# Designing a minibinder against the G domain of Obg

The target is the OBG-type G domain of the GTPase Obg from Ehrlichia canis.

Target sequence: SDVGIIGLPNAGKSSFLASCTNSKTKIADYPFTTLEPHLGVAFIDNTELVLADIPGLIPGAHLGHGIGDKFLKHIERCSILLHIIDCTLDNIIESYECIRKELSFYNKELSNKTEFIVLNKSDLLDKKEINQKKQILSNHTKKEIFISSIKNNRYPILSTLIKQIHK

Starting minibinder: SKAEQNLHFLVYYIYEGRLAKVKKSYDLFMKEAPESLKMVLDFMMESLKEGKKEAKKNGDKKRYESFEYVIKEWEKSRQ

Structure prediction before any mutation:
Amino acid sequence: SDVGIIGLPNAGKSSFLASCTNSKTKIADYPFTTLEPHLGVAFIDNTELVLADIPGLIPGAHLGHGIGDKFLKHIERCSILLHIIDCTLDNIIESYECIRKELSFYNKELSNKTEFIVLNKSDLLDKKEINQKKQILSNHTKKEIFISSIKNNRYPILSTLIKQIHK
Amino acid sequence: SKAEQNLHFLVYYIYEGRLAKVKKSYDLFMKEAPESLKMVLDFMMESLKEGKKEAKKNGDKKRYESFEYVIKEWEKSRQ
Repeated sequence: SDVGIIGLPNAGKSSFLASCTNSKTKIADYPFTTLEPHLGVAFIDNTELVLADIPGLIPGAHLGHGIGDKFLKHIERCSILLHIIDCTLDNIIESYECIRKELSFYNKELSNKTEFIVLNKSDLLDKKEINQKKQILSNHTKKEIFISSIKNNRYPILSTLIKQIHK
Repeated sequence: SKAEQNLHFLVYYIYEGRLAKVKKSYDLFMKEAPESLKMVLDFMMESLKEGKKEAKKNGDKKRYESFEYVIKEWEKSRQ
């Protein structure tokens, strides 16, 4: 996988992945739900981008038992991370840091992977609220932050990811 | 699910030593989670006890209290 999609449960990771198979990518589309973990293929500017919805970072998986090691292997294979955050949650910084702490507990090298942030579900907030949440998070981290809604074309996000992978 | 999300936050608050948040998150998790999800805490219990021991060793009183609270309340809930 080229891109690992991470985030809290209910952040909209699966719906984001599904949106990457819009009509523009239909010629090269793969069935979204044919693989485990859930893989999606986007075809952008004659380039194929494989995205993986990494199911659930399980709290405490750094504690050494069970499914955590399998999820770690999936994340380790990704070139970059795409962190999906539900912008309707009350504390955007805690939402971000919760996942960041889980990554660092797994492996310090994972926490150092190139990461892009998507503030998802922006259609549920007005423009002023979205901008405030983006500003709050921008003051906390220097990582690039995208805003996502059901009306937005995913192309700018995917184009940025492709450019990063080909560096 | 919302209950799974709450579990993520609960663990985060424990390791941050934020006891008030731990209490709130634990109560909410125990109220909303199905029994199968609560069993994740049972799986985690050995690791929570190790975290408590490490917090004591390091003199981290806030984290110690956060681990101790969840361990005690979970064991109480299982009797």

None of these binders has been made or assayed, so every structure and binding effect described here is a prediction.

## The aromatic face of helix 1

Round 1 makes the change F9L, which is predicted to diminish binding. Phe9, on the binder's first helix, rests against target Leu8, Glu94, Ser95 and Cys98, whereas leucine reaches only Cys98. Both side chains are hydrophobic, so the likely difference is shape: a broad ring covers more of this patch. The starting design remains the current lead.

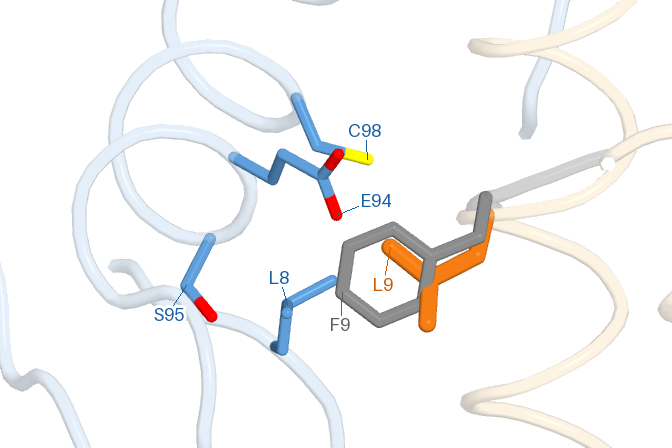
F9L, with the old side chain in gray, the new one in orange, and target Leu8, Glu94, Ser95 and Cys98 in blue. In every panel, a dashed line is a polar contact in that particular model; the text follows the consensus of the predictions, so the two can differ.

In round 2, Y15R leaves predicted binding about the same. Farther along helix 1, Tyr15 lies against target Phe105, and arginine does likewise. Its long chain and flat charged tip can both sit on an aromatic ring, which may explain the even trade. The change is not kept.

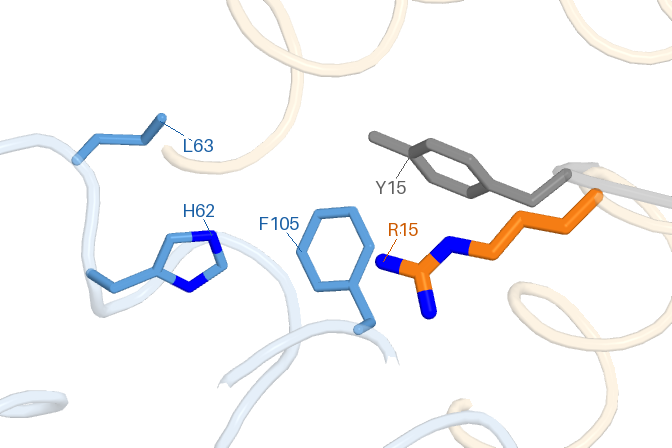
Y15R beside target His62, Leu63 and Phe105.

Y12V, in round 3, is predicted to diminish binding sharply. Binder Tyr12 stretches along a target helix, across Glu94, Glu97, Cys98 and Lys101. With valine, the binder can no longer be placed reliably on the target. A short, branched side chain probably cannot span that surface, and Tyr12 stays.

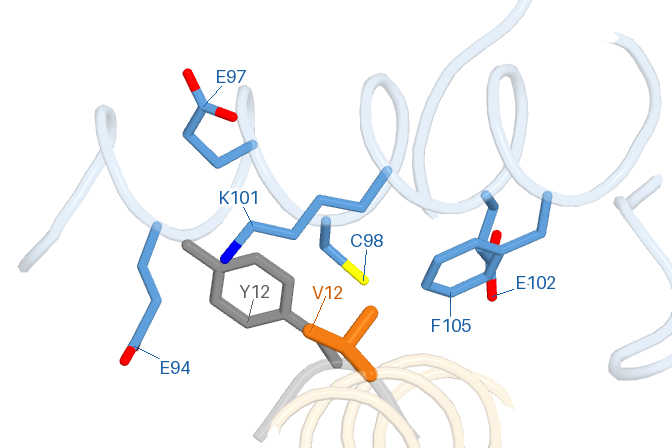
Y12V with target Glu94, Glu97, Cys98, Lys101, Glu102 and Phe105.

Round 4 brings H8M, which is predicted to diminish binding. Binder His8 nestles among target Leu8, Pro9, Leu57 and Pro59, hydrogen bonding to the Leu57 backbone and to Glu102. Methionine keeps much of the packing and reaches target Phe32 and Cys98, but makes neither hydrogen bond, and binder Tyr15 leaves target Phe105. Nonpolar contact seems a poor substitute for those bonds, and the change is dropped.

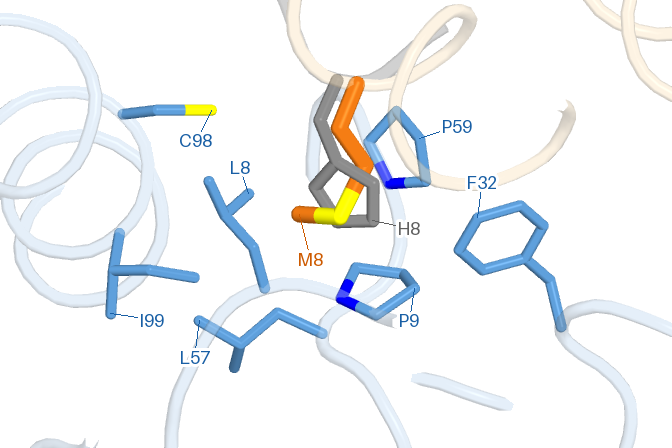
H8M among target Leu8, Pro9, Phe32, Leu57, Pro59 and Cys98.

With Y13F in round 5, predicted binding is essentially unchanged. Removing the hydroxyl from binder Tyr13 removes its hydrogen bond to target Glu94, while the ring stays against that residue. The bond may be worth little, or new contacts elsewhere, such as binder His8 with target Ile58, may offset its loss. The current lead keeps tyrosine.

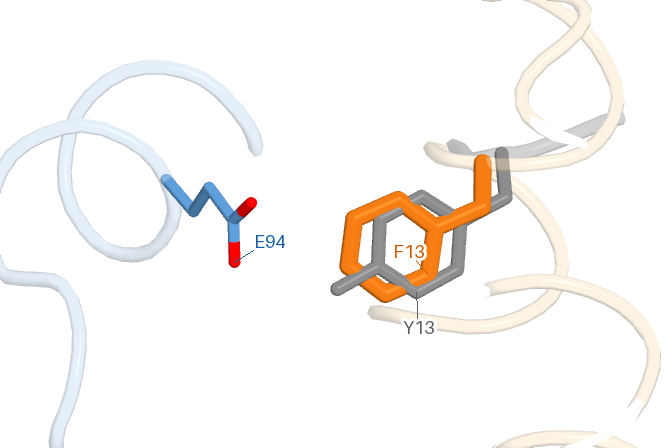
Y13F next to target Glu94.

Round 6 combines H8M, F9L and F43E, and the set is predicted to diminish binding. The binder shifts on the target. Its Met8 lacks the histidine's hydrogen bonds, its Leu9 meets only target Leu8, and its Glu43, on helix 3, merely grazes target His65. The helix 1 changes were each unfavorable alone and plausibly contribute, but the effect of F43E cannot be separated. None is kept.

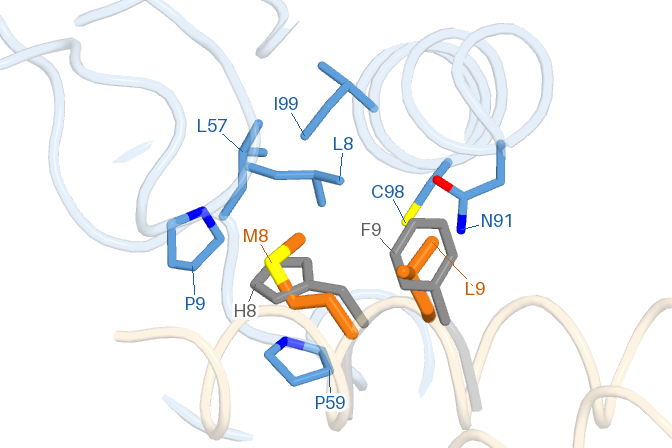
H8M and F9L with target Leu8, Pro9, Leu57, Pro59, Asn91 and Cys98.

In round 7, Y12R is predicted to diminish binding greatly. Tyrosine's fit along the target helix from Glu94 to Lys101 gives way to an uncertain placement of the whole binder. Arginine might seem suited to the glutamates there, but this result and the valine one suggest that the site favors an aromatic ring. Tyr12 is retained.

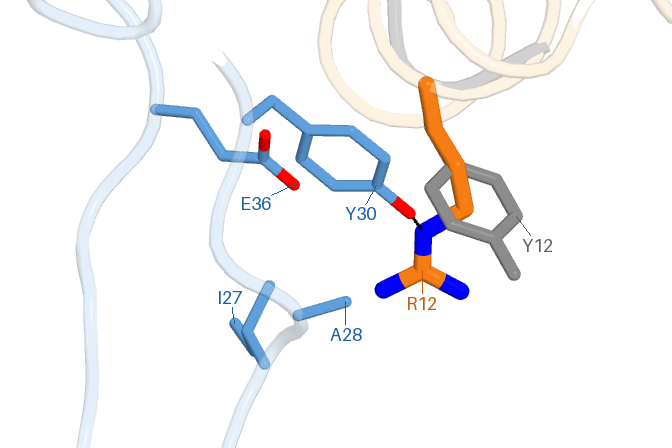
Y12R, with the old binder laid onto the new pose, near target Ile27, Ala28, Tyr30 and Glu36.

H8V, the change in round 8, is predicted to diminish binding. No dependable model of the complex emerges, so the new contacts are unknown. Valine's side chain cannot reproduce the hydrogen bonds to target Leu57 and Glu102, a shortcoming it shares with methionine and a plausible reason for both results. The binder keeps His8.

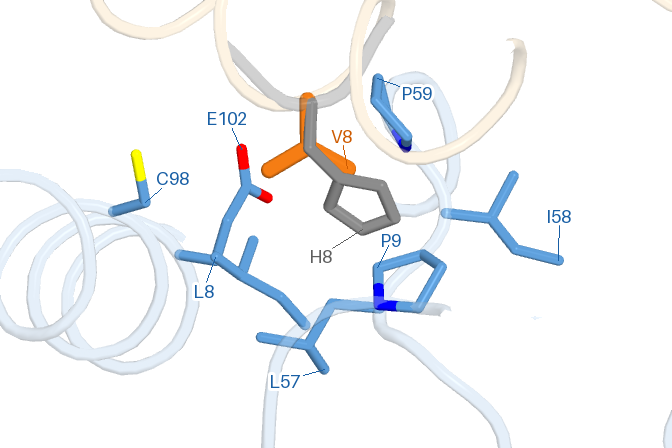
H8V amid target Leu8, Pro9, Leu57, Ile58, Pro59 and Glu102.

## Helix 3 and the rim of the interface

Round 9 introduces F43D, which is predicted to boost binding. On binder helix 3, Phe43 leans on target His65, while aspartate only brushes it. The contacts do not explain the gain. A small charged group may suit a partly exposed position better than a large hydrophobic ring does. This design becomes the current lead.

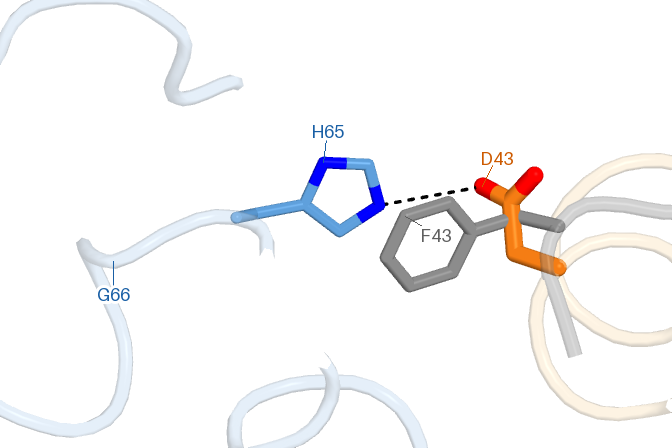
F43D beside target His65 and Gly66.

In round 10, Y13H is predicted to boost binding slightly. Histidine gives up tyrosine's hydrogen bond and most of its contact with target Glu94, while binder Gln5 gains contact with target Leu89, and binder His8 with target Ile58. The smaller ring may let helix 1 settle a little better, and, as with phenylalanine, the lost bond appears dispensable. His13 joins Asp43 in the current lead.

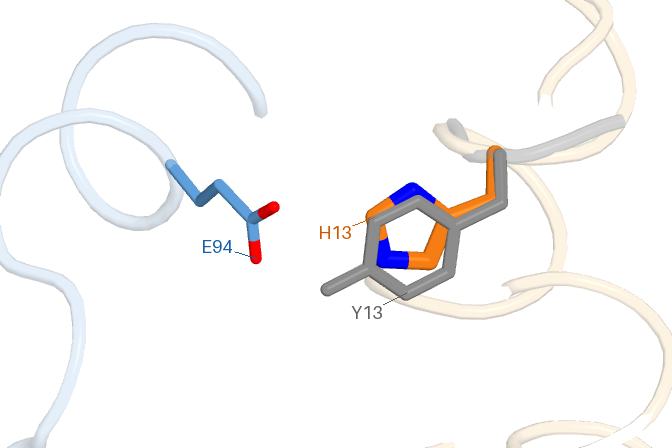
Y13H alongside target Glu94.

Together, K2A, L7I and D43S in round 11 are predicted to diminish binding severely. Beforehand, binder Leu7 sits against target Ile58, binder Lys2 skims target Asn10, and binder Asp43 lightly touches target Gly60 and Ala61. Afterward, the binder has no reliable position. Isoleucine branches nearer the backbone than leucine and could disturb the packing, but no single change can be blamed. All are discarded.

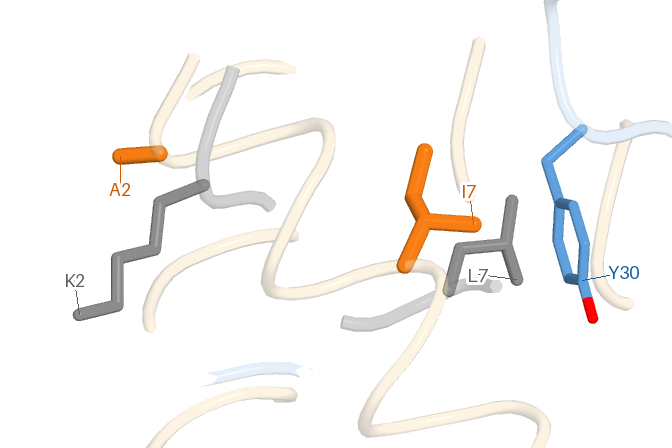
L7I and K2A near target Tyr30, with the old binder superimposed on the new pose.

V40T, in round 12, makes little difference to predicted binding. Valine and threonine are similar in shape, and from this spot on helix 3 each only glances off target Ala61, which may be why an added hydroxyl is tolerated. Binder Gln5 loses its contact with target Leu89 at no evident cost. The current lead is unchanged.

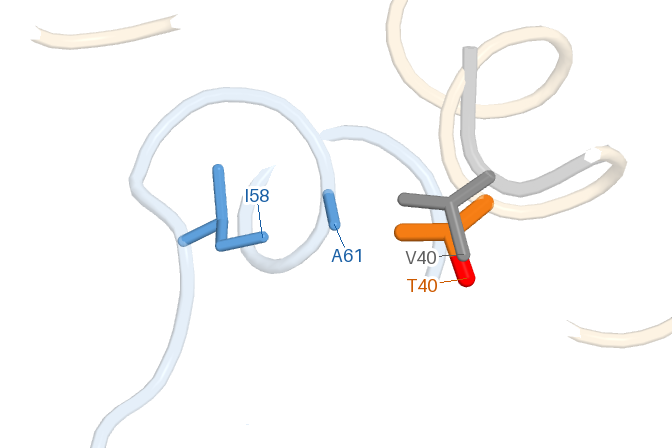
V40T with target Ile58 and Ala61.

## Facing target Glu94 and the Pro59 loop

Round 13 makes Y12N, H13A and R18S, a combination predicted to diminish binding steeply. In the current lead, Tyr12 covers the target helix, His13 grazes target Glu94, and Arg18, in a binder loop, forms a salt bridge with that glutamate. The variant's docking is too uncertain to interpret. Losing the Tyr12 ring is a likely cause, given the earlier replacements, though the other changes may contribute. The set is dropped.

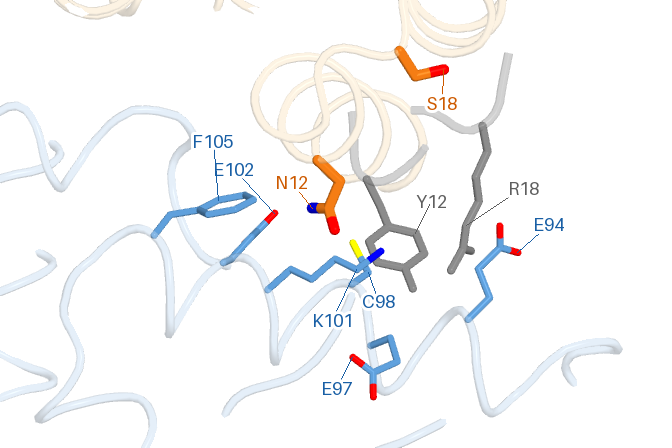
Y12N and R18S opposite target Glu94, Glu97, Cys98 and Lys101.

In round 14, V11S is predicted to diminish binding. Val11, on helix 1, touches target Pro59, and serine still does. Elsewhere, binder Gln5, His8 and Tyr12 lose contact with target Leu89, Ile58 and Lys101, respectively, although binder His8 and Tyr15 gain packing against target Glu102 and Phe105. A smaller, polar side chain may seat the helix less well on the proline. The current lead stands.

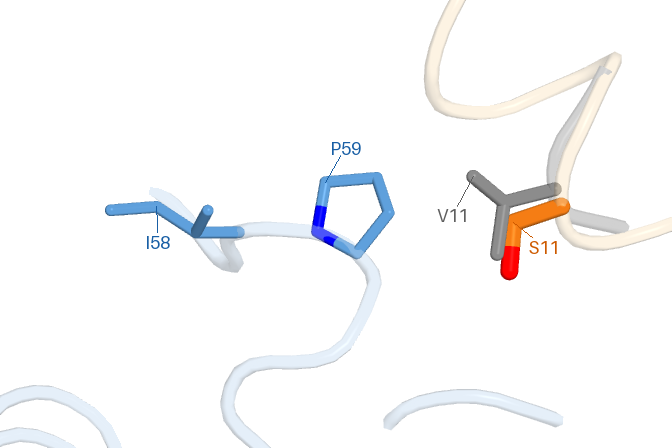
V11S against target Ile58 and Pro59.

V11G, in round 15, is predicted to diminish binding by a wide margin. Glycine removes the side chain that met target Pro59, and no trustworthy bound arrangement remains. Its flexibility also tends to destabilize helices, so lost packing and a looser helix 1 could both explain why it fares worse than serine. It is not adopted.

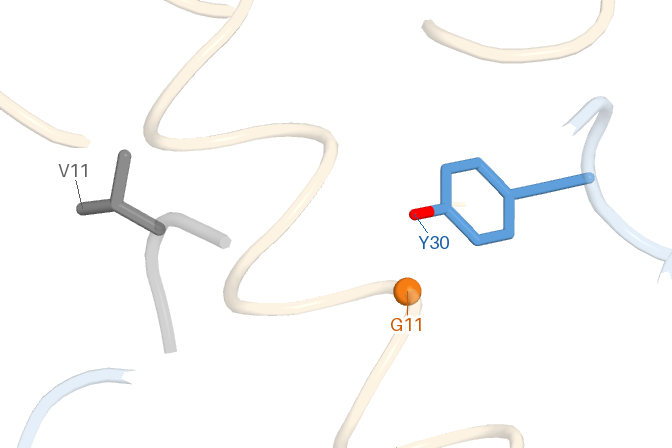
V11G near target Tyr30, with the old binder overlaid on the new pose.

Round 16 joins V11S, L19K and S25Y, which together are predicted to boost binding. Ser11 only skirts target Ile58 and Pro59. On binder helix 2, position 19 has no lasting target contact before or after, but Tyr25 lies against and hydrogen bonds to target Glu94, which serine did not reach. Binder His13 now engages Glu94 in the same ways, the Arg18 salt bridge disappears, and binder Met44 meets target Gly60.

Since V11S alone was unfavorable, the gain seems to depend on one or both helix 2 changes. The contacts point toward Tyr25, but no variant isolates it. All three changes are carried forward.

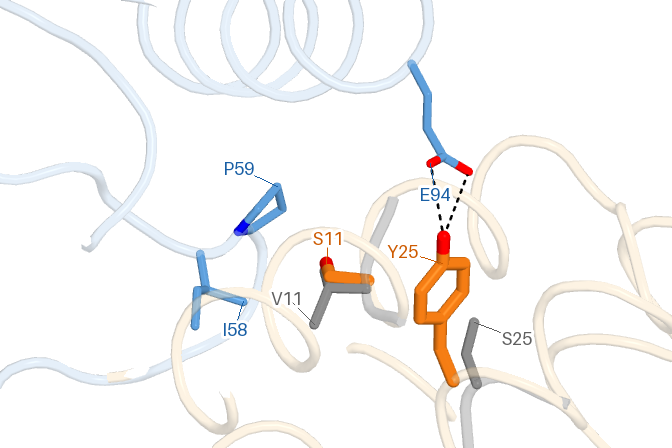
V11S and S25Y with target Ile58, Pro59 and Glu94.

## The whole interface

The best design carries V11S, Y13H, L19K, S25Y and F43D. It is predicted to bind far better than the starting minibinder, and its interface is modelled with confidence.

Final sequence: SKAEQNLHFLSYHIYEGRKAKVKKYYDLFMKEAPESLKMVLDDMMESLKEGKKEAKKNGDKKRYESFEYVIKEWEKSRQ

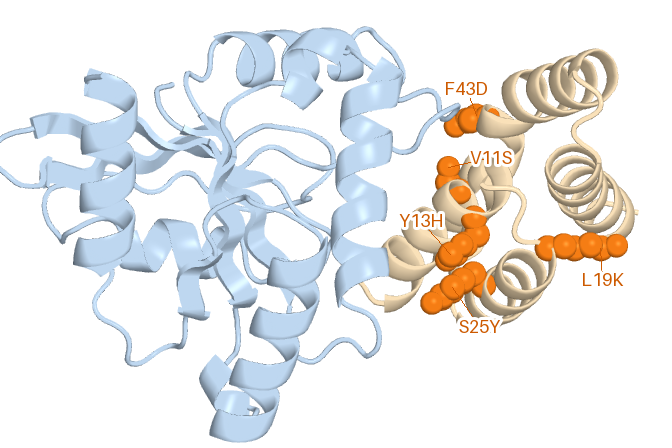
The final complex, with the target in pale blue, the binder in pale orange, and side chains that differ from the start as orange spheres.

The predictions favor a binder anchored by positions 8, 9 and 12 of helix 1. They prefer histidine at 8, packed among the target's loops and hydrogen bonded to its Glu102, phenylalanine at 9 over target Leu8 and Cys98, and tyrosine at 12 along the target helix from Glu94 to Lys101.

Around this core, they favor a small acidic residue over phenylalanine at binder position 43. The preferred design also surrounds target Glu94 with polar partners, through hydrogen bonds from His13 and Tyr25 and a salt bridge from Lys21, although their separate contributions are unknown. Binder positions 15 and 40 tolerate arginine and threonine, respectively.

The changes to avoid, by these predictions, are nonpolar replacements for binder His8, loss of the rings at 9 or 12, and glycine at 11. Serine at 11 is favored only in company with the helix 2 changes.